# Minibinder replacements against a Reichenbachiella hemoglobin-like flavoprotein

The starting design is an 86-residue, three-helix minibinder against a hemoglobin-like flavoprotein from Reichenbachiella, possibly a single domain of it.

Target sequence: MTTQEISTIKSCWEVIAPNGILVAQKFYKELFESKPEYRRLFTGDMDKQAEKLMMTLGFLMANLDRMSTIKKSVEDLGKLHANHFKVLPEYYPPVKVALISSIAYYMEEDWTQTHHNAWDKLINSVATMMINGANKKGFKWKFWK

Starting design: SRRRIRRKLERVFELQTRIYRRLFESALRANPGDSDDSRRRRRRMIRRFNRLMRLFAEDFEEAIRRLDENPDRSAEELLRIMENFI

Target residues are labelled as such below; all others are the binder's. Helix 1 lays I19, Y20, L23 and F24 across target T56, F59, I70, L77 and L80. Helix 2 rests on target M55 and forms salt bridges to target K48, E51 and K52. After helix 3, the terminal loop sets F85 among target F42, H81, V87, Y92 and V95.

All structures and changes in binding here come from computation, not experiment. Each mutant is compared with the baseline, the best design so far.

## 1. R29→A/A30→E/R48→K

R29→A/A30→E/R48→K leaves computed binding about level. At the end of helix 1, E30 adds a salt bridge to target R66, which position 29 only grazes before and after. On helix 2, K48 settles against target M55. The new charge pair brings no evident net gain, and the baseline stays.

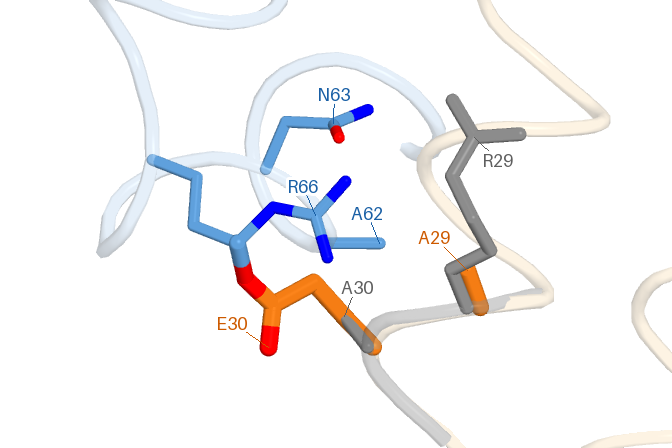
A30→E and R29→A near target N63 and R66, with old side chains gray, new ones orange and target residues blue. The close-ups each come from a single predicted structure, whose polar contacts are dashed; some don't hold up in repeat predictions, and the text doesn't count them.

## 2. Y20→R/L23→H/F85→Y

The mutant Y20→R/L23→H/F85→Y is predicted to bind much more weakly. R20 loses the tyrosine's packing on target T56, and H23 trades packing on target I70 and S73 for hydrogen bonds. Y85 leaves target H81, Y92 and V95. Each replacement adds polarity at a largely nonpolar contact, a plausible shared cost.

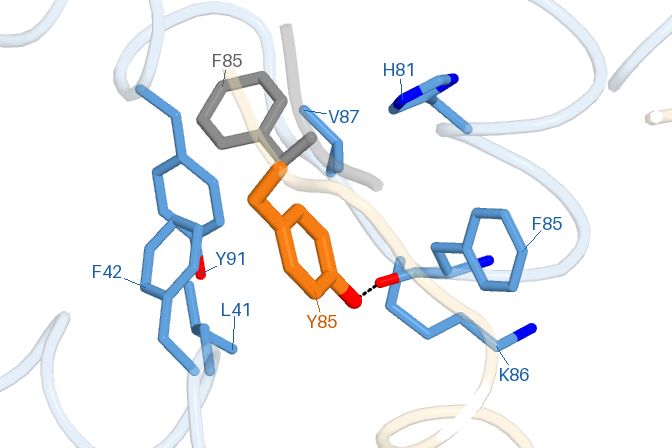
F85→Y with target L41, F42, H81 and V87.

## 3. L52→I/L55→I/I86→V

Computed binding barely moves with L52→I/L55→I/I86→V. On helix 2, I52 keeps only target M55, while I55 preserves the leucine's contacts. Terminal V86 rests on target L53 and T56, which the isoleucine only brushed. These conservative hydrophobic replacements seem tolerated, but are not kept.

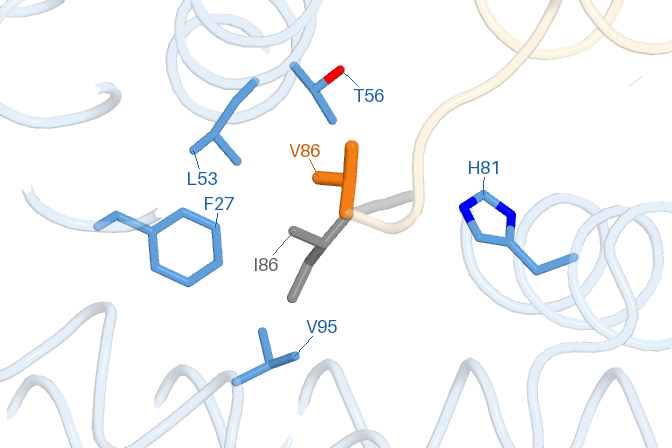
I86→V with target L53, T56 and V95.

## 4. K8→H/I19→R/R29→Q

For K8→H/I19→R/R29→Q, the predicted effect is negative. I19 lay against target D76, L77 and L80; arginine hydrogen-bonds to the target D76 backbone but abandons both leucines. That lost hydrophobic cover probably outweighs Q29's new hydrogen bond to target R66. Position 8 stays peripheral.

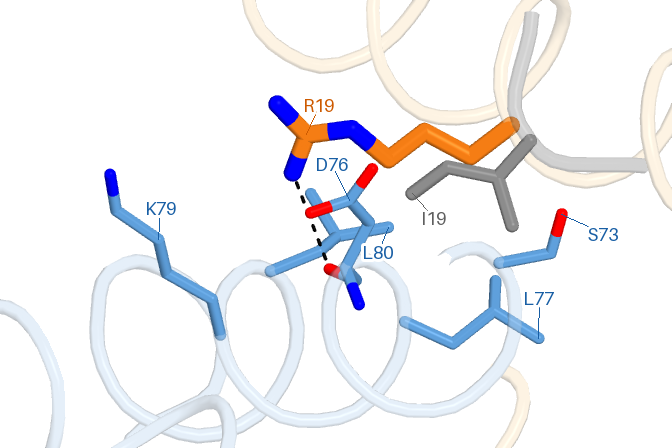
I19→R with target D76, L77 and L80.

## 5. A27→T/R51→L/I81→N

Computed binding goes down with A27→T/R51→L/I81→N. On helix 2, L51 keeps target M55 but cannot form the arginine's salt bridge to target E51, a likely cost. T27 on helix 1 gains a hydrogen bond to target N63, and position 81 still only skims target T43.

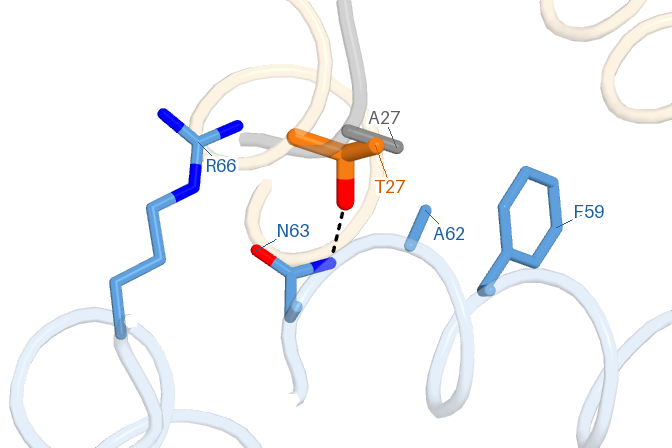
A27→T with target F59, A62 and N63.

## 6. L79→F/E83→R/F85→L

L79→F/E83→R/F85→L is predicted to bind more weakly. F79 on helix 3 keeps its contact with target F85, and R83 reaches target L41 and F42. L85, however, retains only target V95 from the phenylalanine's pocket. Poorer filling may contribute, though the replacements cannot be separated.

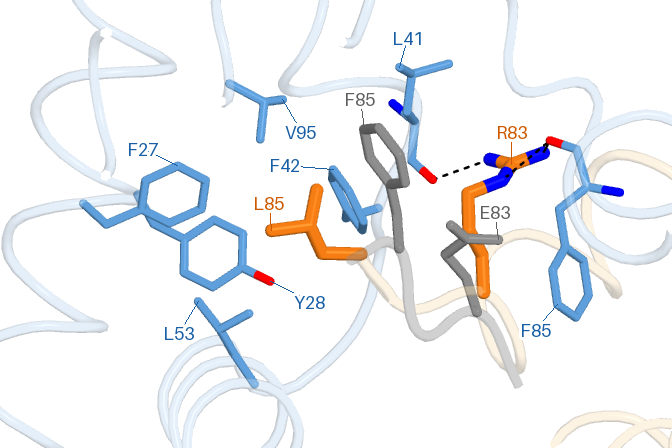
F85→L and E83→R with target L41, F42, F85 and V95.

## 7. R22→Q/S26→V/R80→M

The predicted effect of R22→Q/S26→V/R80→M is negative. On helix 1, Q22 exchanges a salt bridge to target D76 for a hydrogen bond to target S73. V26 loses the serine's hydrogen bond to target N63 and packs against target R66, T69 and I70. M80 extends its packing from target T43 to target L41 and F85. The contacts single out no cause.

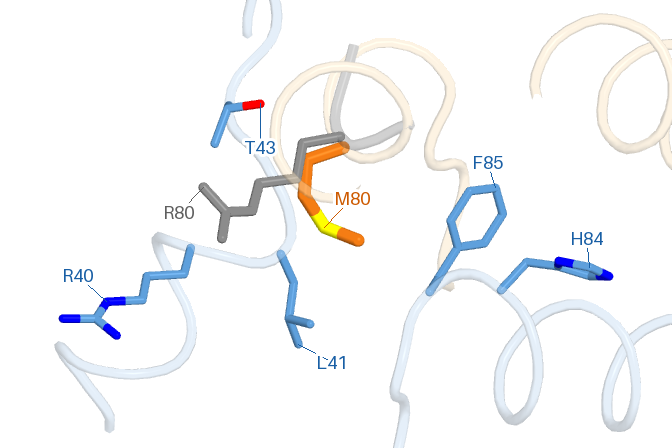
R80→M with target L41, T43 and F85.

## 8. K8→R/L23→E/L52→M

With K8→R/L23→E/L52→M, computed binding goes down sharply. E23 loses target I70 and puts a charge where leucine was packed, probably an expensive exchange. R8 hydrogen-bonds to target H84 but nears the like charge of target K86. M52 shifts from target F59 to target T56. Both mutants with a polar residue at 23 have now fared much worse.

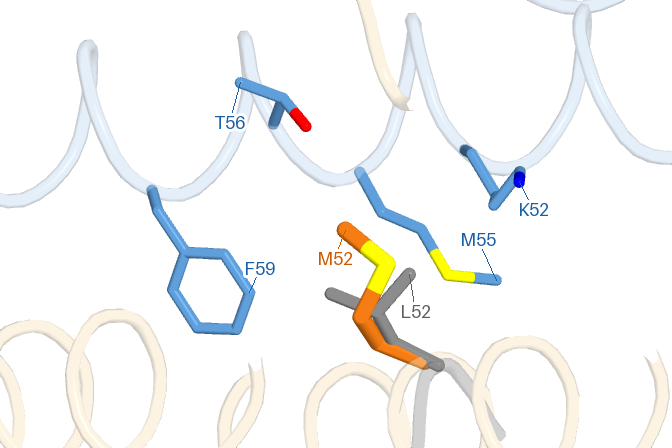
L52→M with target K52, M55, T56 and F59.

## 9. K8→L/R51→P/F85→L

K8→L/R51→P/F85→L has a large negative predicted effect. P51 gives up the salt bridge to target E51 and most contact with target M55. Proline also lacks the amide hydrogen a helix needs, so it may distort helix 2. L85 finds target F27 and L53 while keeping target F42 and V95, and L8 remains marginal.

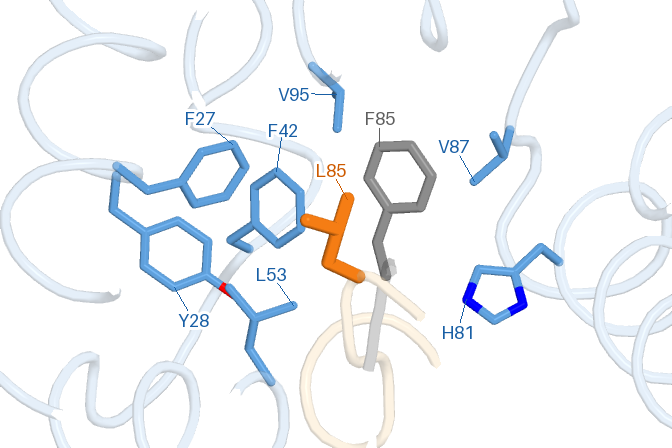
F85→L with target F27, F42, L53 and V95.

## 10. L52→I/L55→I/F85→M

L52→I/L55→I/F85→M has little predicted effect. M85 touches only target F42 and V95. I52 releases target F59, which Y20 and L23 pick up, and I55 keeps its partners. An aromatic ring at 85 thus appears dispensable in this combination. The baseline is unchanged.

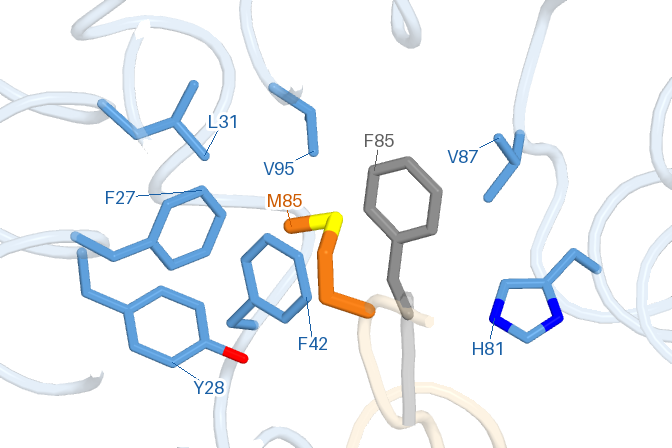
F85→M with target F42, H81 and V95.

## 11. A27→I/N84→F/F85→Y

The A27→I/N84→F/F85→Y mutant is predicted to bind more weakly. I27 adds packing on target F59 and A62, and F84 reaches target T56. As in mutant 2, Y85 loses target Y92 and V95. Its hydroxyl may suit that pocket poorly, or the added bulk elsewhere may hinder seating.

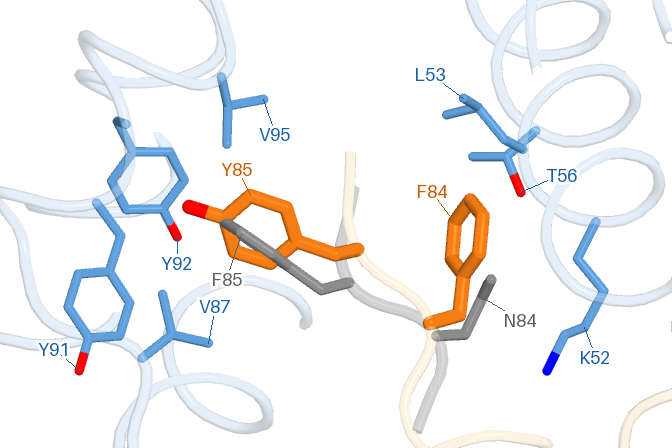
F85→Y and N84→F with target K52, T56, V87 and Y92.

## 12. R22→N/E83→Q/F85→L

Computed binding holds roughly steady under R22→N/E83→Q/F85→L. N22 loses the salt bridge to target D76, but also escapes the repulsion of target K72. Neutral Q83 gains target F42 and a hydrogen bond to the target L41 backbone. L85 packs against target L41, F42, H81 and V87, so leucine here need not be costly. The baseline stands.

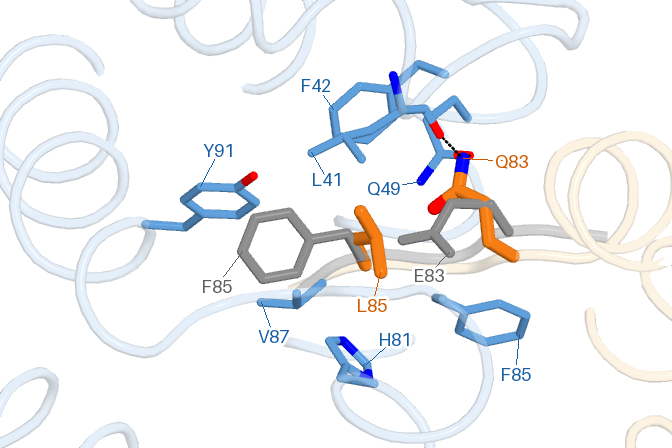
F85→L and E83→Q with target L41, F42, H81 and V87.

## 13. A27→H/M45→P/F56→V

A27→H/M45→P/F56→V lowers computed binding. H27 presses against target F59 and A62, V56 nearly loses target K52, and P45 puts a proline inside helix 2. Y20 also comes away from target T56 and L77, suggesting that the helices sit less well. Every larger residue tried at 27 has accompanied a decline.

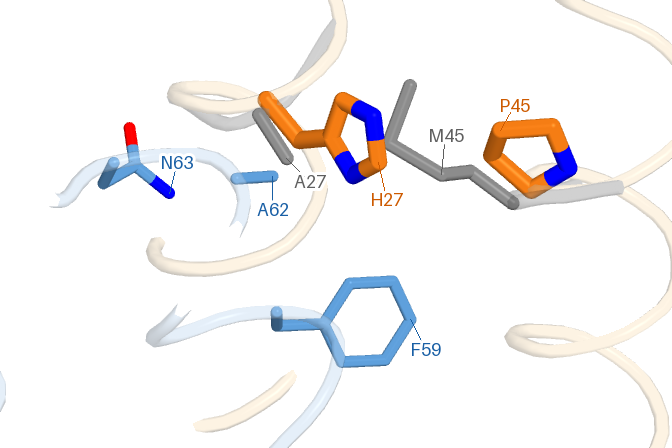
A27→H and M45→P with target F59, A62 and N63.

## 14. S26→A/E83→M/N84→V

Computed binding goes up with S26→A/E83→M/N84→V, which becomes the baseline. In the terminal loop, E83 touched only target F85. M83 also packs against target L41, F42 and H81, and its backbone hydrogen-bonds to target Q49 and K52. A flexible nonpolar chain plausibly suits these rings better than a carboxylate, though it is not tested alone. V84 keeps the asparagine's contacts, and A26 gives up the hydrogen bond to target N63.

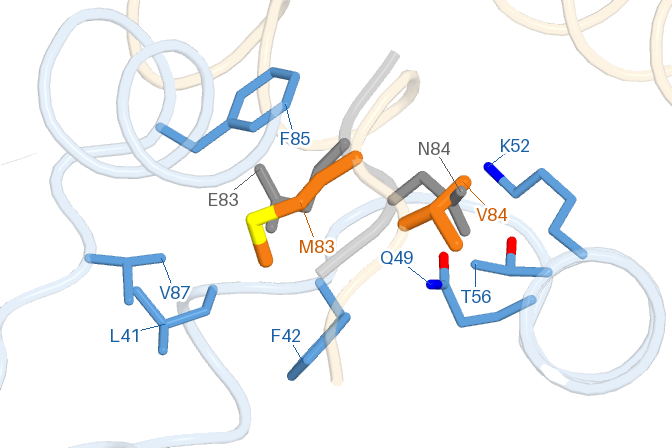
E83→M and N84→V with target L41, F42, K52 and F85.

## 15. Y20→N/A30→D/R80→Q

Against the new baseline, Y20→N/A30→D/R80→Q has a negative predicted effect. Y20 covered target T56 and L77 and hydrogen-bonded to the threonine; the short asparagine makes no lasting contact, probably the main loss. D30's salt bridge to target R66 and Q80's hydrogen bond to the target R40 backbone do not compensate.

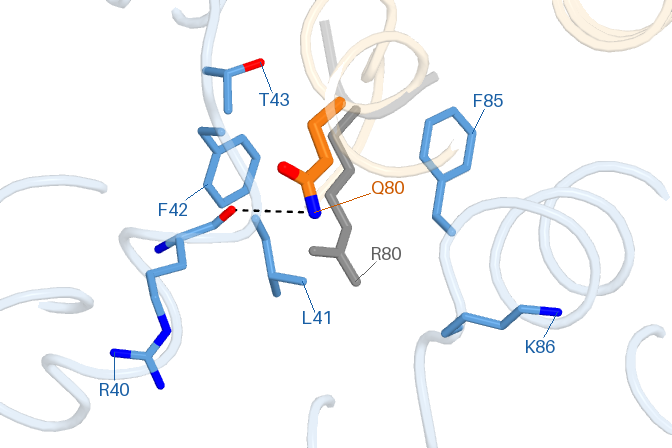
R80→Q with target R40, L41 and T43.

## 16. Q16→A/M45→H/I86→F

Q16→A/M45→H/I86→F is predicted to bind more tightly and is carried forward as the baseline. Terminal I86 lay on target L53 and L57; F86 instead reaches target Y92, V95, L99, I123 and V126. Filling this hydrophobic pocket with a large ring is the likeliest explanation, as A16 mostly lets go of target L80 and position 45 still only grazes the target.

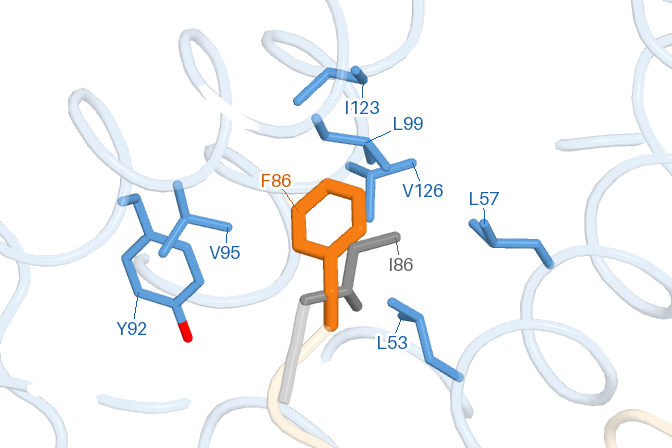
I86→F with target Y92, V95, L99, I123 and V126.

## 17. L55→I/F60→L/E76→Q

L55→I/F60→L/E76→Q makes little difference to computed binding. I55 keeps target K48, E51 and K52 but drops target M55. Position 60 stays off the interface. On helix 3, Q76 exchanges contact with target K86 for a hydrogen bond to the target H84 backbone. None is retained.

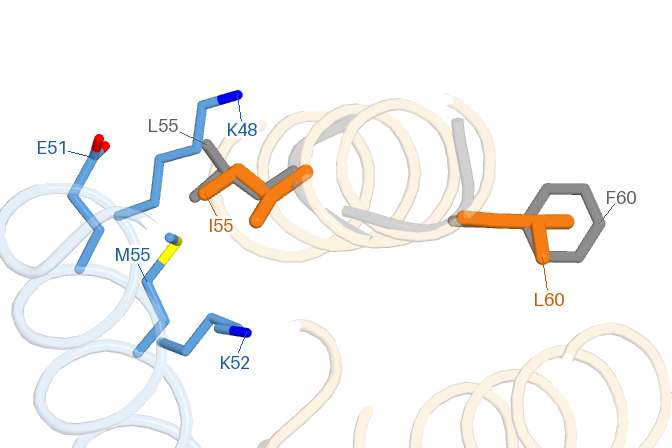
L55→I and F60→L with target K48, E51, K52 and M55.

## 18. L15→E/L55→I/E76→Q

The predicted effect of L15→E/L55→I/E76→Q is about neutral. On helix 1, E15 touches target L80 as the leucine did, perhaps through its carbon chain with the charge left exposed. I55 and Q76 behave as in mutant 17, and the baseline remains.

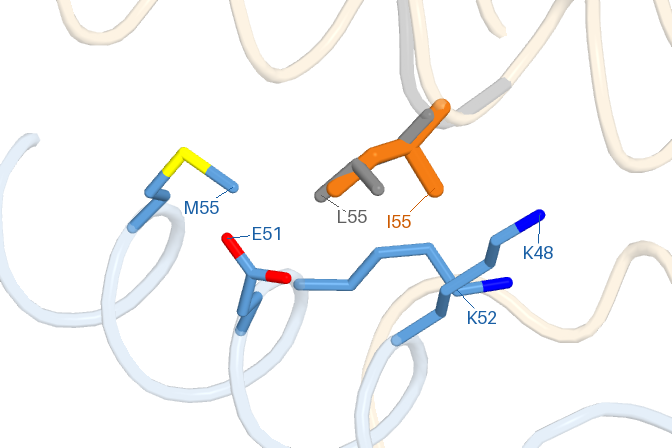
L55→I with target K48, E51, K52 and M55.

## 19. E10→R/E76→Q/R80→N

With E10→R/E76→Q/R80→N, computed binding is essentially unchanged. Position 10 makes no stable target contact with either charge, and Q76 again bonds to the target H84 backbone. N80 keeps target L41 and T43 and moves its hydrogen bond from the backbone of target F85 to that of target R40. These look like even trades and are not kept.

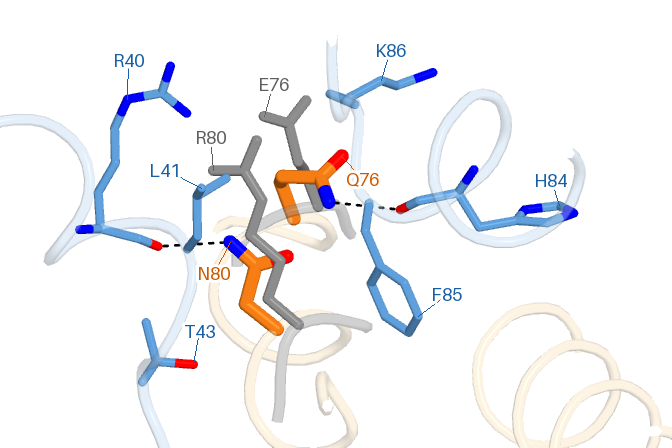
R80→N and E76→Q with target R40, T43, H84 and F85.

## The resulting design and what the target favors

The best design is mutant 16, carrying Q16→A/S26→A/M45→H/E83→M/N84→V/I86→F. It is predicted to bind more tightly than the start, with a confidently modelled interface.

Final design: SRRRIRRKLERVFELATRIYRRLFEAALRANPGDSDDSRRRRRRHIRRFNRLMRLFAEDFEEAIRRLDENPDRSAEELLRIMMVFF

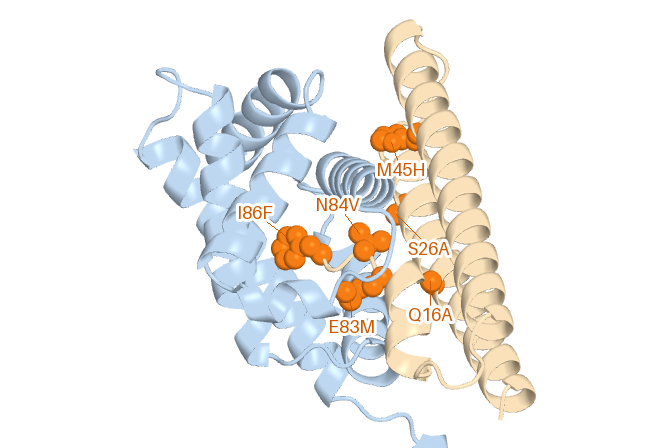
The whole final complex, with the target pale blue, the binder pale orange and side chains that differ from the start as orange spheres.

Replacements always came in groups, so preferences at single positions are inferences. The predictions favor a hydrophobic terminal loop: methionine at 83 against target L41, F42 and F85, valine at 84, and phenylalanine at 86 in the pocket around target L99, I123 and V126. Position 85 appears to want a nonpolar residue. Phenylalanine is retained, methionine and sometimes leucine are tolerated, and tyrosine occurs only in mutants with weaker computed binding.

On helix 1, the predictions favor keeping I19, Y20 and L23 over target T56, F59, I70, L77 and L80, with small residues at 26 and 27. On helix 2, they favor leucine or isoleucine at 52 and 55, and R51 paired with target E51. The salt bridges from E58 and D59 to target K48 and K52 persist but are untested.

The predictions argue against polar or charged replacements at 19, 20 and 23 and against proline within helix 2. Extra salt bridges to target R66 show no computed benefit, whereas both predicted gains accompany more nonpolar packing by the terminal loop.